The target is a cysteine dioxygenase family protein from Bacteroidota, possibly one domain of a longer chain.

Target sequence: MQAISSIEELVEVLPHCSGTEFIDITKKLSLGPDDLEPFAHWDEDSYTRNCVSRNDDYELILLCWEPGQETPIHCHNGEECWVYSVQGDLEERRFKLIDEQKDQDDLKETRRAMMREGRVAYMNDDMGFHSLHNLSEERAMTLHLYVSPIDSCRVYDEEEECFVRKEMQYTSFEGDLLED

Starting antibody, heavy (HC) and light (LC) variable domains, each numbered straight through from its first residue: VH: QVQLVQSGAEVKKPGASVKVSCKASGYTLKVLSSHWVRQAPGQGLEWMGTIDLENGVTNYAQKFQGRVSMTRDTSTSTVYMELSSLRYEDTAVYYCARDDDELPSPYFDIWDVALLYWGQGTLVTVSS VL: QSVLTQPASVSGSPGQSITISCTGTSSNLLFFFFISWYQQHPGKAPKLMIYEVDERPSGVSSRFSGSKSGNTASLTISGLQAEDEADYYCFSNDSDDELVFGGGTKLTVL

In silico complex, binder last:
Amino acid sequence: MQAISSIEELVEVLPHCSGTEFIDITKKLSLGPDDLEPFAHWDEDSYTRNCVSRNDDYELILLCWEPGQETPIHCHNGEECWVYSVQGDLEERRFKLIDEQKDQDDLKETRRAMMREGRVAYMNDDMGFHSLHNLSEERAMTLHLYVSPIDSCRVYDEEEECFVRKEMQYTSFEGDLLED
Amino acid sequence: QVQLVQSGAEVKKPGASVKVSCKASGYTLKVLSSHWVRQAPGQGLEWMGTIDLENGVTNYAQKFQGRVSMTRDTSTSTVYMELSSLRYEDTAVYYCARDDDELPSPYFDIWDVALLYWGQGTLVTVSS
Amino acid sequence: QSVLTQPASVSGSPGQSITISCTGTSSNLLFFFFISWYQQHPGKAPKLMIYEVDERPSGVSSRFSGSKSGNTASLTISGLQAEDEADYYCFSNDSDDELVFGGGTKLTVL
């Protein structure tokens, strides 16, 4: 029963895991805000995306959320996603497409629930789309593992009422803030 | 100690509707969702759908879409399942069941469901 | 038809161990990770025996254990007793975002 209590430990085991072996990793996670501080960046206009570690086989990013910040409804570009709340509770909302005809995509919200601090969620595109929301008065941090890098994904455009492909951008890379 | 008590048996004609209630006693503040499961005579268990008790969002099995409606009354800790356009094959025992957030789990997933509490069942008979 | 396949029946003698299988048809193994097992005696509501493949709720005998390999989950009952004679169901999600029970297995204790 070895806890994973540092980013260095996590990055060491990730290349050796596949499929259900990621479940064992999620049971051992014991990371707090202090362990992620070197990678954390905050922005008052939007949540931030901070690449912690990346190679051809996985992408590990830290999202930092001021109060009230949220993601759009999005997919994971065919990749598996694990989300661990390092700090704070987030509301997850899940959606399925009803009709993707023509220039509109009709969505059905299938569930909304509170992802509590220290808990892990799993998502893939067969399970649909989701959005995450920091509805609290406090900052939040979530650590995201993609079992292959996601450089673009479909994001729901509320004005056009359809999904559009969006190229993903980092706020920082391995702790270093990237220029606008 | 936590008990789910369902309404009594019903006899209905084809084409009618039935509404089964399920009231929790003991304490339900931490209950995440309520499920309905039926069992025809001599047959296995069949999941019908779920309702999230905090926000009322429902998810119905595709087989019952359009005929089933689930609602909740948080003030009385009661959930309802209504099945319309009844057929002879809807004759079954209908169970309510609830998961419990107090089971140890490192995971949060909407399909990580462990039906810990079960009602006594409600027999619905469809006959002419 | 259920996407979770169980044998229709299994049997064993008192004191033996038996295993009941539950096989999913989906290639996505993570859908079948969140599997639970239920025991049902005649005329009674089901009882949760195992959740999350191998976790036992409080009050369930350690004679009951769960495991999973590939697309197949297994419920093992050791030290078989007459009271274990019941129907057993696995329960999980399928690839269509629905929850589904297996077809059920009747355990007979001879």

Both the complex structures and the binding outcomes here were computed, not measured.

Step 1 was HC E102S/Y107F: no change in predicted binding, so neither swap was kept. Both sit in CDR-H3. E102 had no lasting contact with the target, and neither did S102. Y107 lay against the target's T26, K27 and V120, and its hydroxyl end also gave hydrogen bonds to T26 and to the backbone of I23. F107 lost those two bonds but kept the ring contacts and its own backbone bond to R119. The likely reading is that the ring and backbone mattered more here than the hydroxyl.

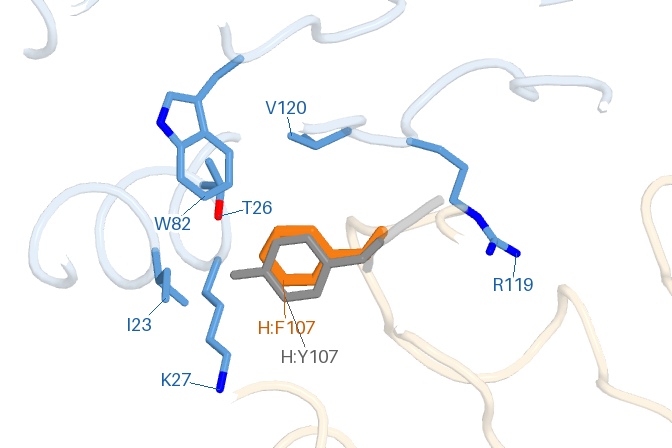
HC Y107F in close-up, old side chain gray and new one orange, with the target's I23, T26, K27, W82, R119 and V120 in blue. The close-ups each come from a single predicted structure, whose polar contacts are dashed; the text follows the consensus of the predictions, so the two can differ.

Step 2 was HC V57E/Y107W, and it left the binder weaker, by prediction. It was dropped. V57, in CDR-H2, had no lasting contact in the starting design, while Y107 was the same well-connected tyrosine as before. With both swaps in, neither E57 nor W107 could be placed with any confidence, so there are no new contacts to reason from. Tryptophan is bulkier than tyrosine and glutamate brings a charge where valine had none. Either could have been the problem, and this step can't separate them.

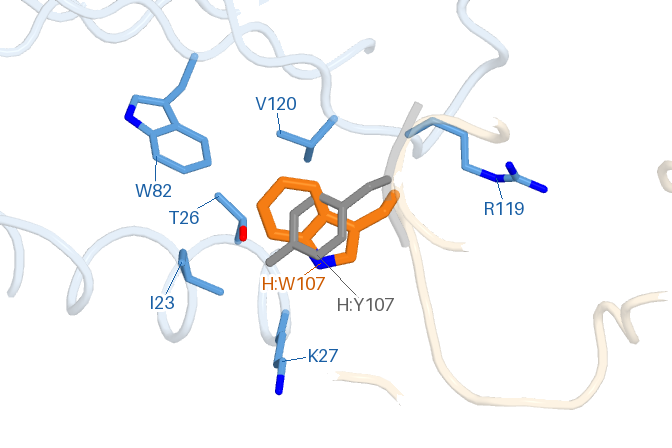
HC Y107W in close-up, near the target's I23, T26, K27, W82, R119 and V120.

Step 3 was HC Y107M/F108Y. Predicted binding afterwards was the same, and the running best stayed as it was. M107 touched only V120, losing the tyrosine's hydrogen bonds and its contacts with T26 and K27. Next door, F108 had rested on A113, M114, M115 and R119; Y108 kept only R119 of those, plus the backbone pairing with V120. P106 lost its backbone pairing with V120 too, while D109 gained a hydrogen bond to the backbone of Y122. That is a lot of lost contact for a level result, and the contacts don't really explain it.

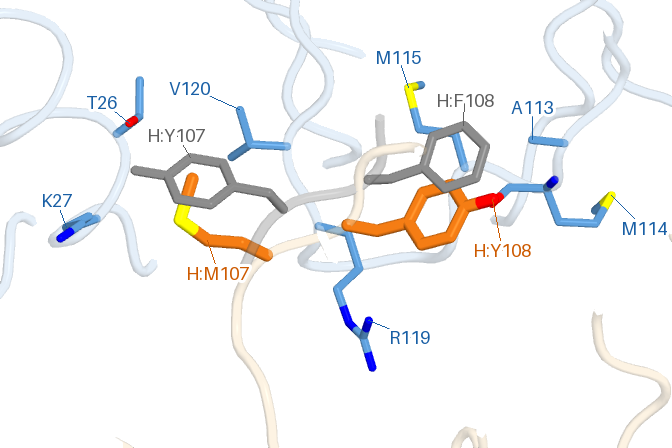
HC Y107M and F108Y in close-up, with the target's T26, K27, A113, M114, M115, R119 and V120.

Step 4 moved to the light chain: the binder carrying LC N28L/L30I, both in CDR-L1, was predicted to match the running best. Neither swap was carried forward. N28 had only grazed Y122 and N124, and L28 only grazed N124. L30 had sat against I23 and Y122; I30 kept Y122 and exchanged I23 for W82. Leucine and isoleucine are the same size and equally greasy, which probably explains why position 30 took the change calmly. A few heavy-chain contacts also appeared, including a salt bridge from D101 to R116, without any predicted gain.

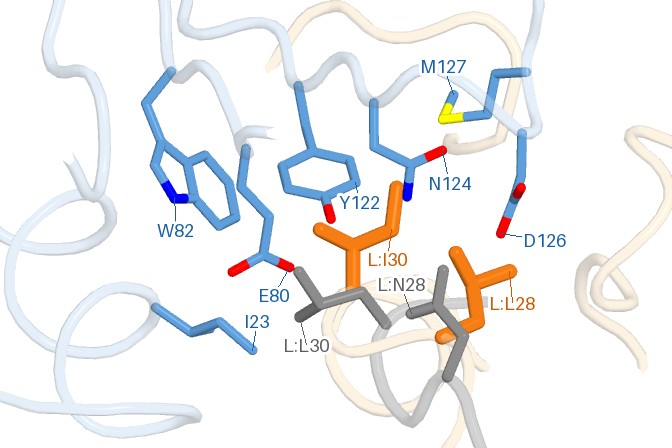
LC N28L and L30I in close-up, with the target's I23, E80, W82, Y122, N124, D126 and M127.

Step 5 was HC Y107R/I110V with LC L30V. With all three in place, the complex was expected to be as stable as before, so they were set aside. The whole pose shifted, which makes contact-by-contact comparison shaky. R107 made side-chain hydrogen bonds to the backbones of K27 and G118, and lay along K27. V110 touched M115 and A121 where I110 had touched R111, and V30 kept Y122 but lost I23. F108 came away from A113 and M114. New polar contacts may have paid for lost greasy ones, though arginine beside K27 also puts two positive charges close together.

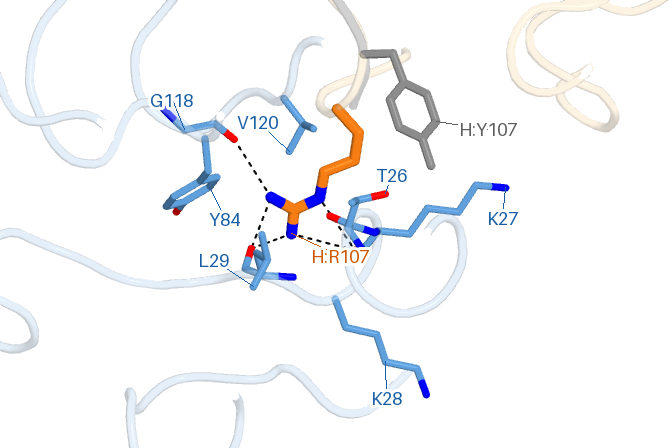
HC Y107R in close-up, with the target's T26, K27, K28, L29, Y84, G118 and V120.

Step 6 was HC F108Y/LC L29E, and it left the binder's predicted hold on the target tighter than the running best's. Both swaps were kept. Y108 held every contact F108 had made, with A113, M114, M115, R119 and the backbone of V120, and added a hydrogen bond to E92. A tyrosine keeps the aromatic ring and adds a polar group, which fits a spot with both greasy and charged neighbors. LC L29, in CDR-L1, had touched nothing lasting; E29 ended up near E80, a like charge that shouldn't help by itself. Since F108Y also appeared in step 3 with no gain, it can't be given sole credit.

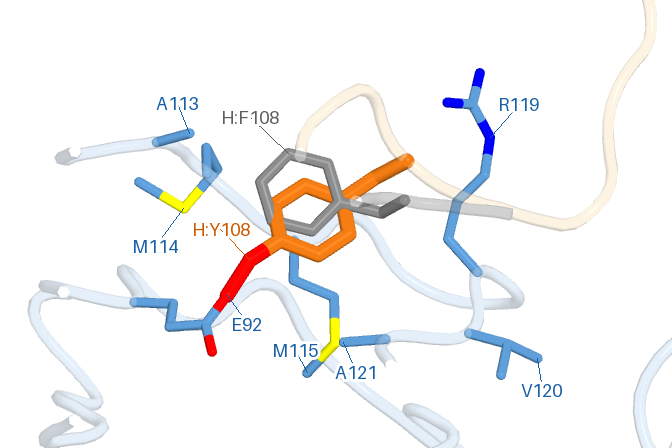
HC F108Y in close-up, with the target's E92, A113, M114, M115, R119, V120 and A121.

Step 7 was HC D109N/I110F: no predicted change in binding, and the new running best stood. D109 had been held by a backbone hydrogen bond to R111. N109 kept that, touched A121 and added a side-chain hydrogen bond to the backbone of Y122. I110 had lain against R94 and R111, whereas F110 turned up against Y122. Salt bridges also appeared from HC D101 to R116 and from LC D54 to K27. On paper that looks like a gain, but none was predicted; perhaps F110 leaving the two arginines offset it.

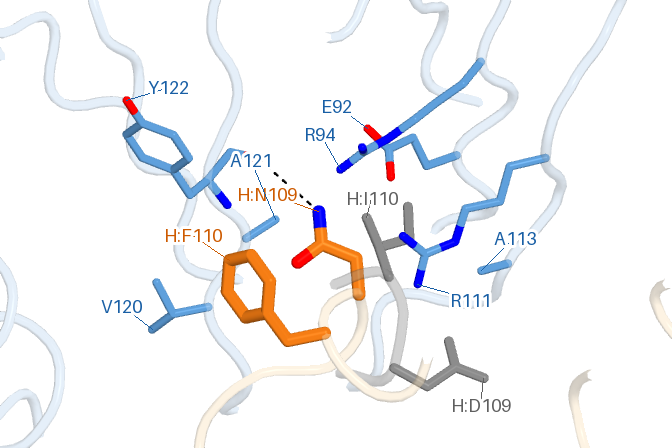
HC D109N and I110F in close-up, with the target's E92, R94, R111, A113, V120, A121 and Y122.

Step 8 was HC Y108S/LC S95R, and it left the binder stronger, again by prediction. Both swaps were carried forward. S108 gave up the hydrogen bond to E92 and most of the ring's contacts, keeping M115, the backbone pairing with V120 and a new touch on A121. In CDR-L3, S95 had only brushed D126, while R95 lay against it and formed a salt bridge. That opposite-charge pairing is the more obvious source of the gain, but the two swaps came together, and D109 also picked up a salt bridge with R119.

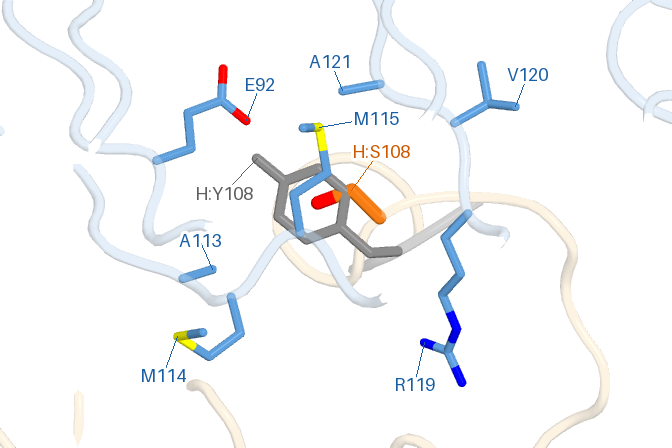
HC Y108S in close-up, with the target's E92, A113, M114, M115, R119, V120 and A121.

Step 9 was HC D109N by itself. Predicted binding afterwards was stronger, and N109 was kept. This is a clean single swap, yet its own contacts don't account for the result: D109 had a salt bridge with R119, and N109 only skimmed R111 and A113. I110 lost R94 and R111 as well. Elsewhere, D112 gained a salt bridge with R111, and the S108 side chain a hydrogen bond to the backbone of R116. Those rearrangements may have more than repaid the lost charge pair, but that is a guess.

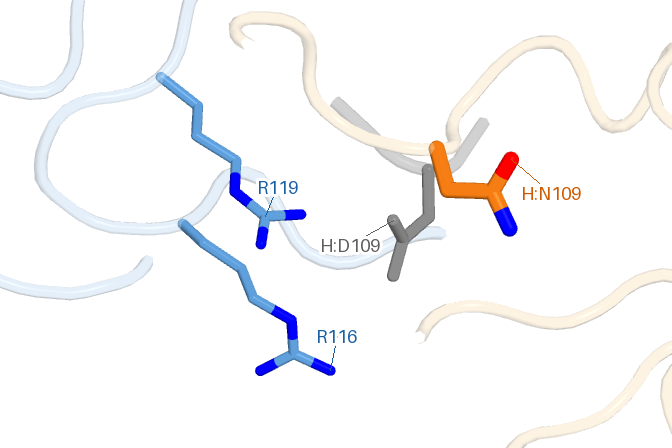
HC D109N in close-up, with the target's R116 and R119.

Step 10 put a tyrosine back at 108: the binder carrying HC S108Y/LC D96S was predicted to underperform the running best, so both were dropped. Y108 recovered the hydrogen bond to E92 and broad contact with A113, M114, M115, R119 and A121. In CDR-L3, D96 had lain against K96 and paired backbone to backbone with D126; S96 kept just a backbone hydrogen bond to K96. LC D97 also lost its hydrogen bond to T110. Losing a negative charge beside a lysine is a plausible cost, though this step alone can't clear the tyrosine.

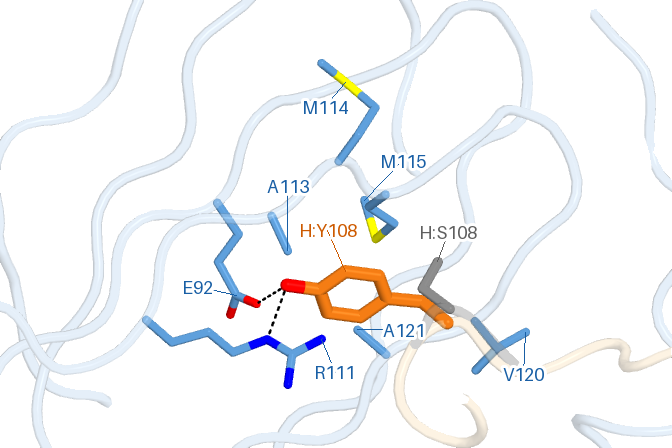
HC S108Y in close-up, with the target's E92, R111, A113, M114, M115, V120 and A121.

Step 11 was HC V57I. Had the binder taken it on, the complex was predicted to be as stable as before, so V57 stayed. By now V57 was in contact with E109 and T110. I57 held both and reached R112 as well, and LC L30 picked up W82. Isoleucine is just a slightly larger aliphatic side chain, so a small change in contact and a level outcome go together sensibly.

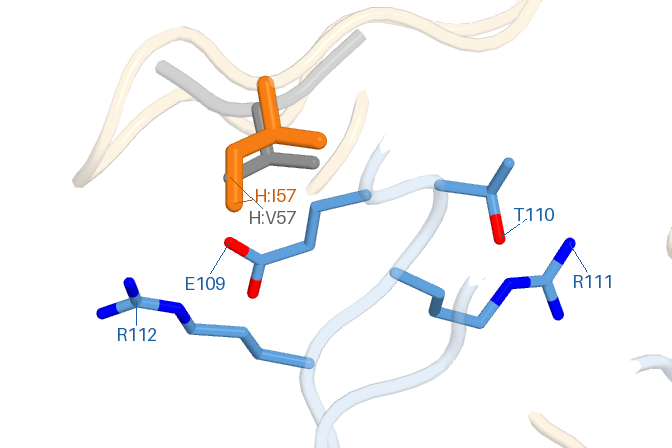
HC V57I in close-up, with the target's E109, T110, R111 and R112.

Step 12 was HC N55H/P106K/S108Y, and it left the predicted hold on the target tighter than the running best's. All three swaps were kept. H55, in CDR-H2, touched R112 just as N55 had. P106 had offered only its backbone pairing with V120; K106 kept that, lay against K27, L29 and V120, and made side-chain hydrogen bonds to the backbones of L29 and G118. Y108 regained E92 and added a hydrogen bond to R111. A long polar side chain can reach partners that proline can't, which makes K106 a reasonable contributor, but nothing here isolates it from Y108 or H55.

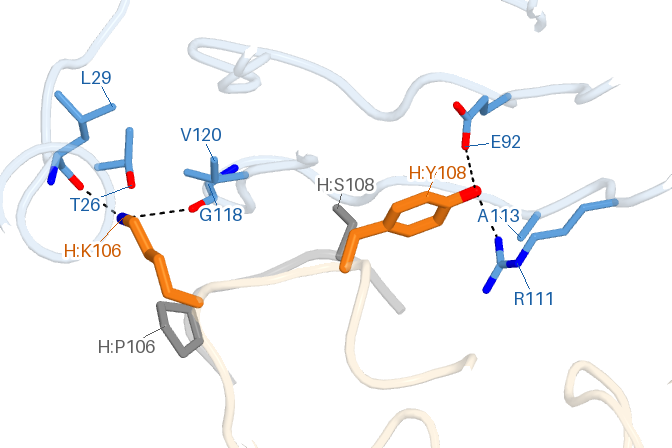
HC P106K and S108Y in close-up, with the target's T26, L29, E92, R111, A113, G118 and V120.

Step 13 was HC Y107F on its own: no change in predicted binding, and Y107 stayed. The tyrosine was now hydrogen bonded to T26 and to the backbones of I23 and K27, and lay against T26, K27, W82 and V120. F107 lost all three side-chain bonds and T26, but kept K27, W82 and V120 and touched I23. As in step 1, the aromatic ring seems to have been enough.

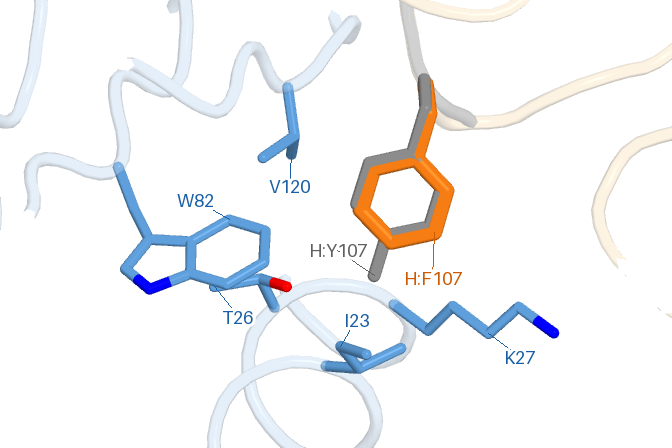
HC Y107F in close-up, with the target's I23, T26, K27, W82 and V120.

Step 14 was HC V57I/LC I35V, and it left the binder weaker, by prediction, so both were dropped. I57 kept E109 and T110 and exchanged R111 for R112. I35, in CDR-L1, had no lasting target contact, and neither did V35. Y108 lost its hold on R111, and N109 its contact with Y122. V57I had been neutral alone in step 11, so suspicion falls on I35V, perhaps because the smaller side chain supported its loop less well. The contacts don't prove it.

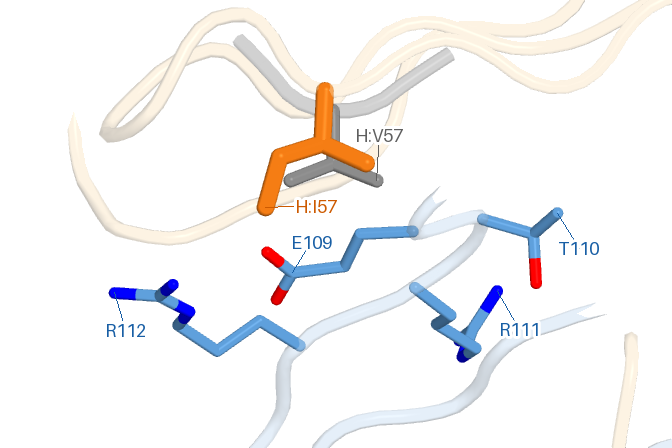
HC V57I in close-up, with the target's E109, T110, R111 and R112.

Step 15 was HC D52E/Y108H/D112F. Predicted binding afterwards was the same, and none of the three was kept. D52 and E52 both just grazed R112. H108 kept the hydrogen bond to E92 and the contacts with A113, M115 and A121, but lost R111 and M114. D112 had salt bridges with R94 and R111; F112 had none, lying against R111 and A113 instead. Greasy contact may have made up for lost charge pairing, but with three swaps at once that stays open.

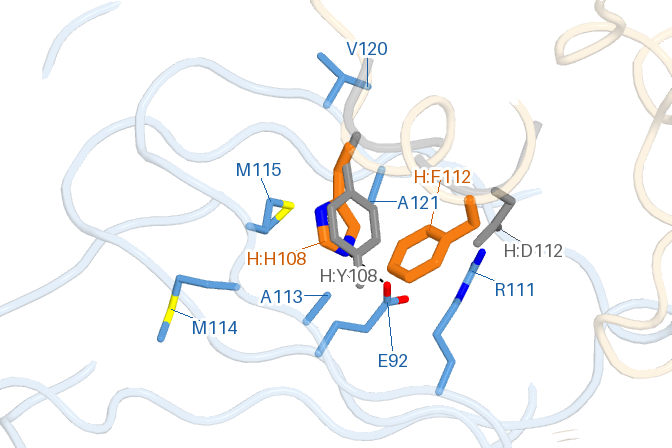
HC Y108H and D112F in close-up, with the target's E92, R111, A113, M114, M115, V120 and A121.

Step 16 was HC Y107F/W111E, and the binder carrying it was predicted to underperform the running best. Both were dropped. F107 this time touched only K27 and V120. W111 had lain against R119, and E111 formed a salt bridge with that same arginine, which sounds like an upgrade. N109 lost Y122, though. Y107F had been neutral alone in step 13, so W111E is the likelier culprit, perhaps because the large aromatic surface was worth more than the charge.

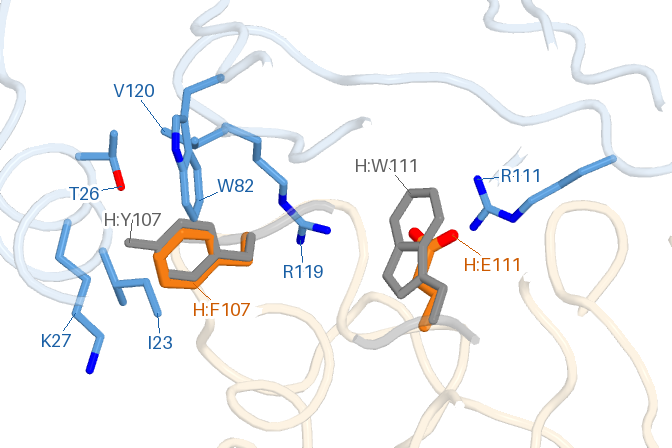
HC Y107F and W111E in close-up, with the target's I23, T26, K27, W82, R111, R119 and V120.

Step 17 was HC V57I/LC L30I. With both in place, the complex was predicted to be as stable as before, and neither was carried forward. I57 again exchanged R111 for R112. L30 had touched G19, T20, I23, W82 and Y122; I30 kept T20, W82 and Y122. Both swaps exchange one aliphatic side chain for another, which fits the level result.

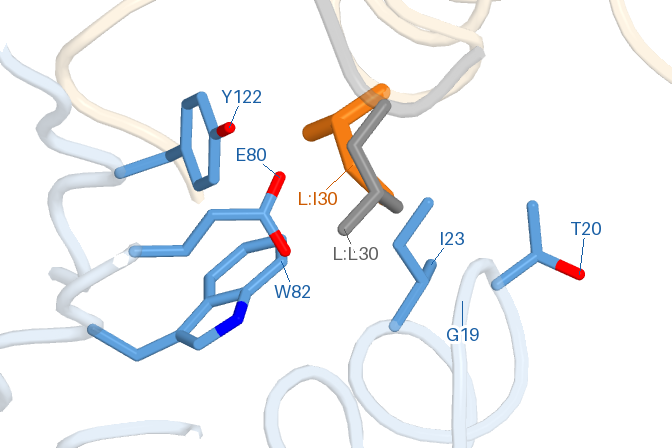
LC L30I in close-up, with the target's G19, T20, I23, E80, W82 and Y122.

That leaves the design from step 12 as the overall best, predicted to bind far better than the start. It carries HC N55H/P106K/F108Y/D109N and LC L29E/S95R.

Final design, HC and LC: VH: QVQLVQSGAEVKKPGASVKVSCKASGYTLKVLSSHWVRQAPGQGLEWMGTIDLEHGVTNYAQKFQGRVSMTRDTSTSTVYMELSSLRYEDTAVYYCARDDDELPSKYYNIWDVALLYWGQGTLVTVSS VL: QSVLTQPASVSGSPGQSITISCTGTSSNELFFFFISWYQQHPGKAPKLMIYEVDERPSGVSSRFSGSKSGNTASLTISGLQAEDEADYYCFSNDRDDELVFGGGTKLTVL

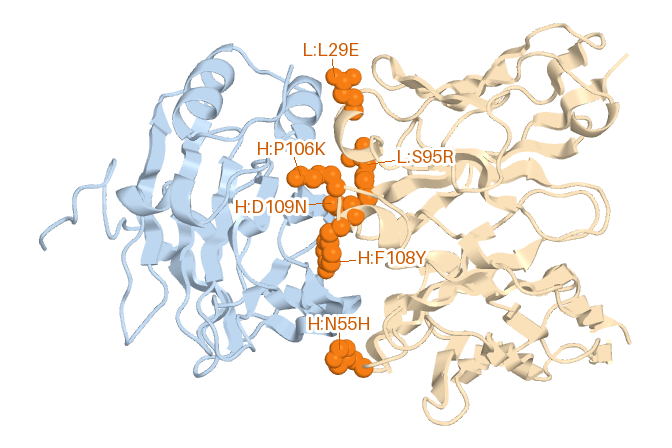
The whole final complex, target pale blue and binder pale orange, with the side chains that differ from the start as orange spheres.

So what does this target seem to want? The predictions favor a CDR-H3 that runs along the target's V120 strand, with positions 106 to 112 doing most of the work. At HC 106, a long polar side chain such as lysine looks useful, though it was only tried in company. At 107, an aromatic ring is a sound choice: phenylalanine matched tyrosine when swapped alone, while tryptophan appeared only in a weaker pair. At 108, tyrosine suits the mix of E92, R111 and small or greasy neighbors, but serine and histidine also turned up in designs that held up, so it isn't a strict requirement. At 109, asparagine over aspartate has the cleanest support, even if the reason is unclear. Position 110 took isoleucine, valine or phenylalanine in mixed swaps without a predicted loss.

HC W111 is best left alone, and an acid at 112 pairs sensibly with R94 and R111, although phenylalanine got by in a mixed swap. At HC 57, stay small and aliphatic: valine and isoleucine look interchangeable, and glutamate came only with a predicted loss.

On the light chain, position 30 wants an aliphatic side chain, with no clear preference among leucine, isoleucine and valine. An arginine at 95 can pair with D126, though that contact wasn't among the secure ones in the final design. Keep D96, near K96, and I35, which touches nothing but may support its loop; changing either coincided with weaker predicted binding. Above all, be wary of counting contacts: several swaps here gained a salt bridge or hydrogen bond with no predicted benefit.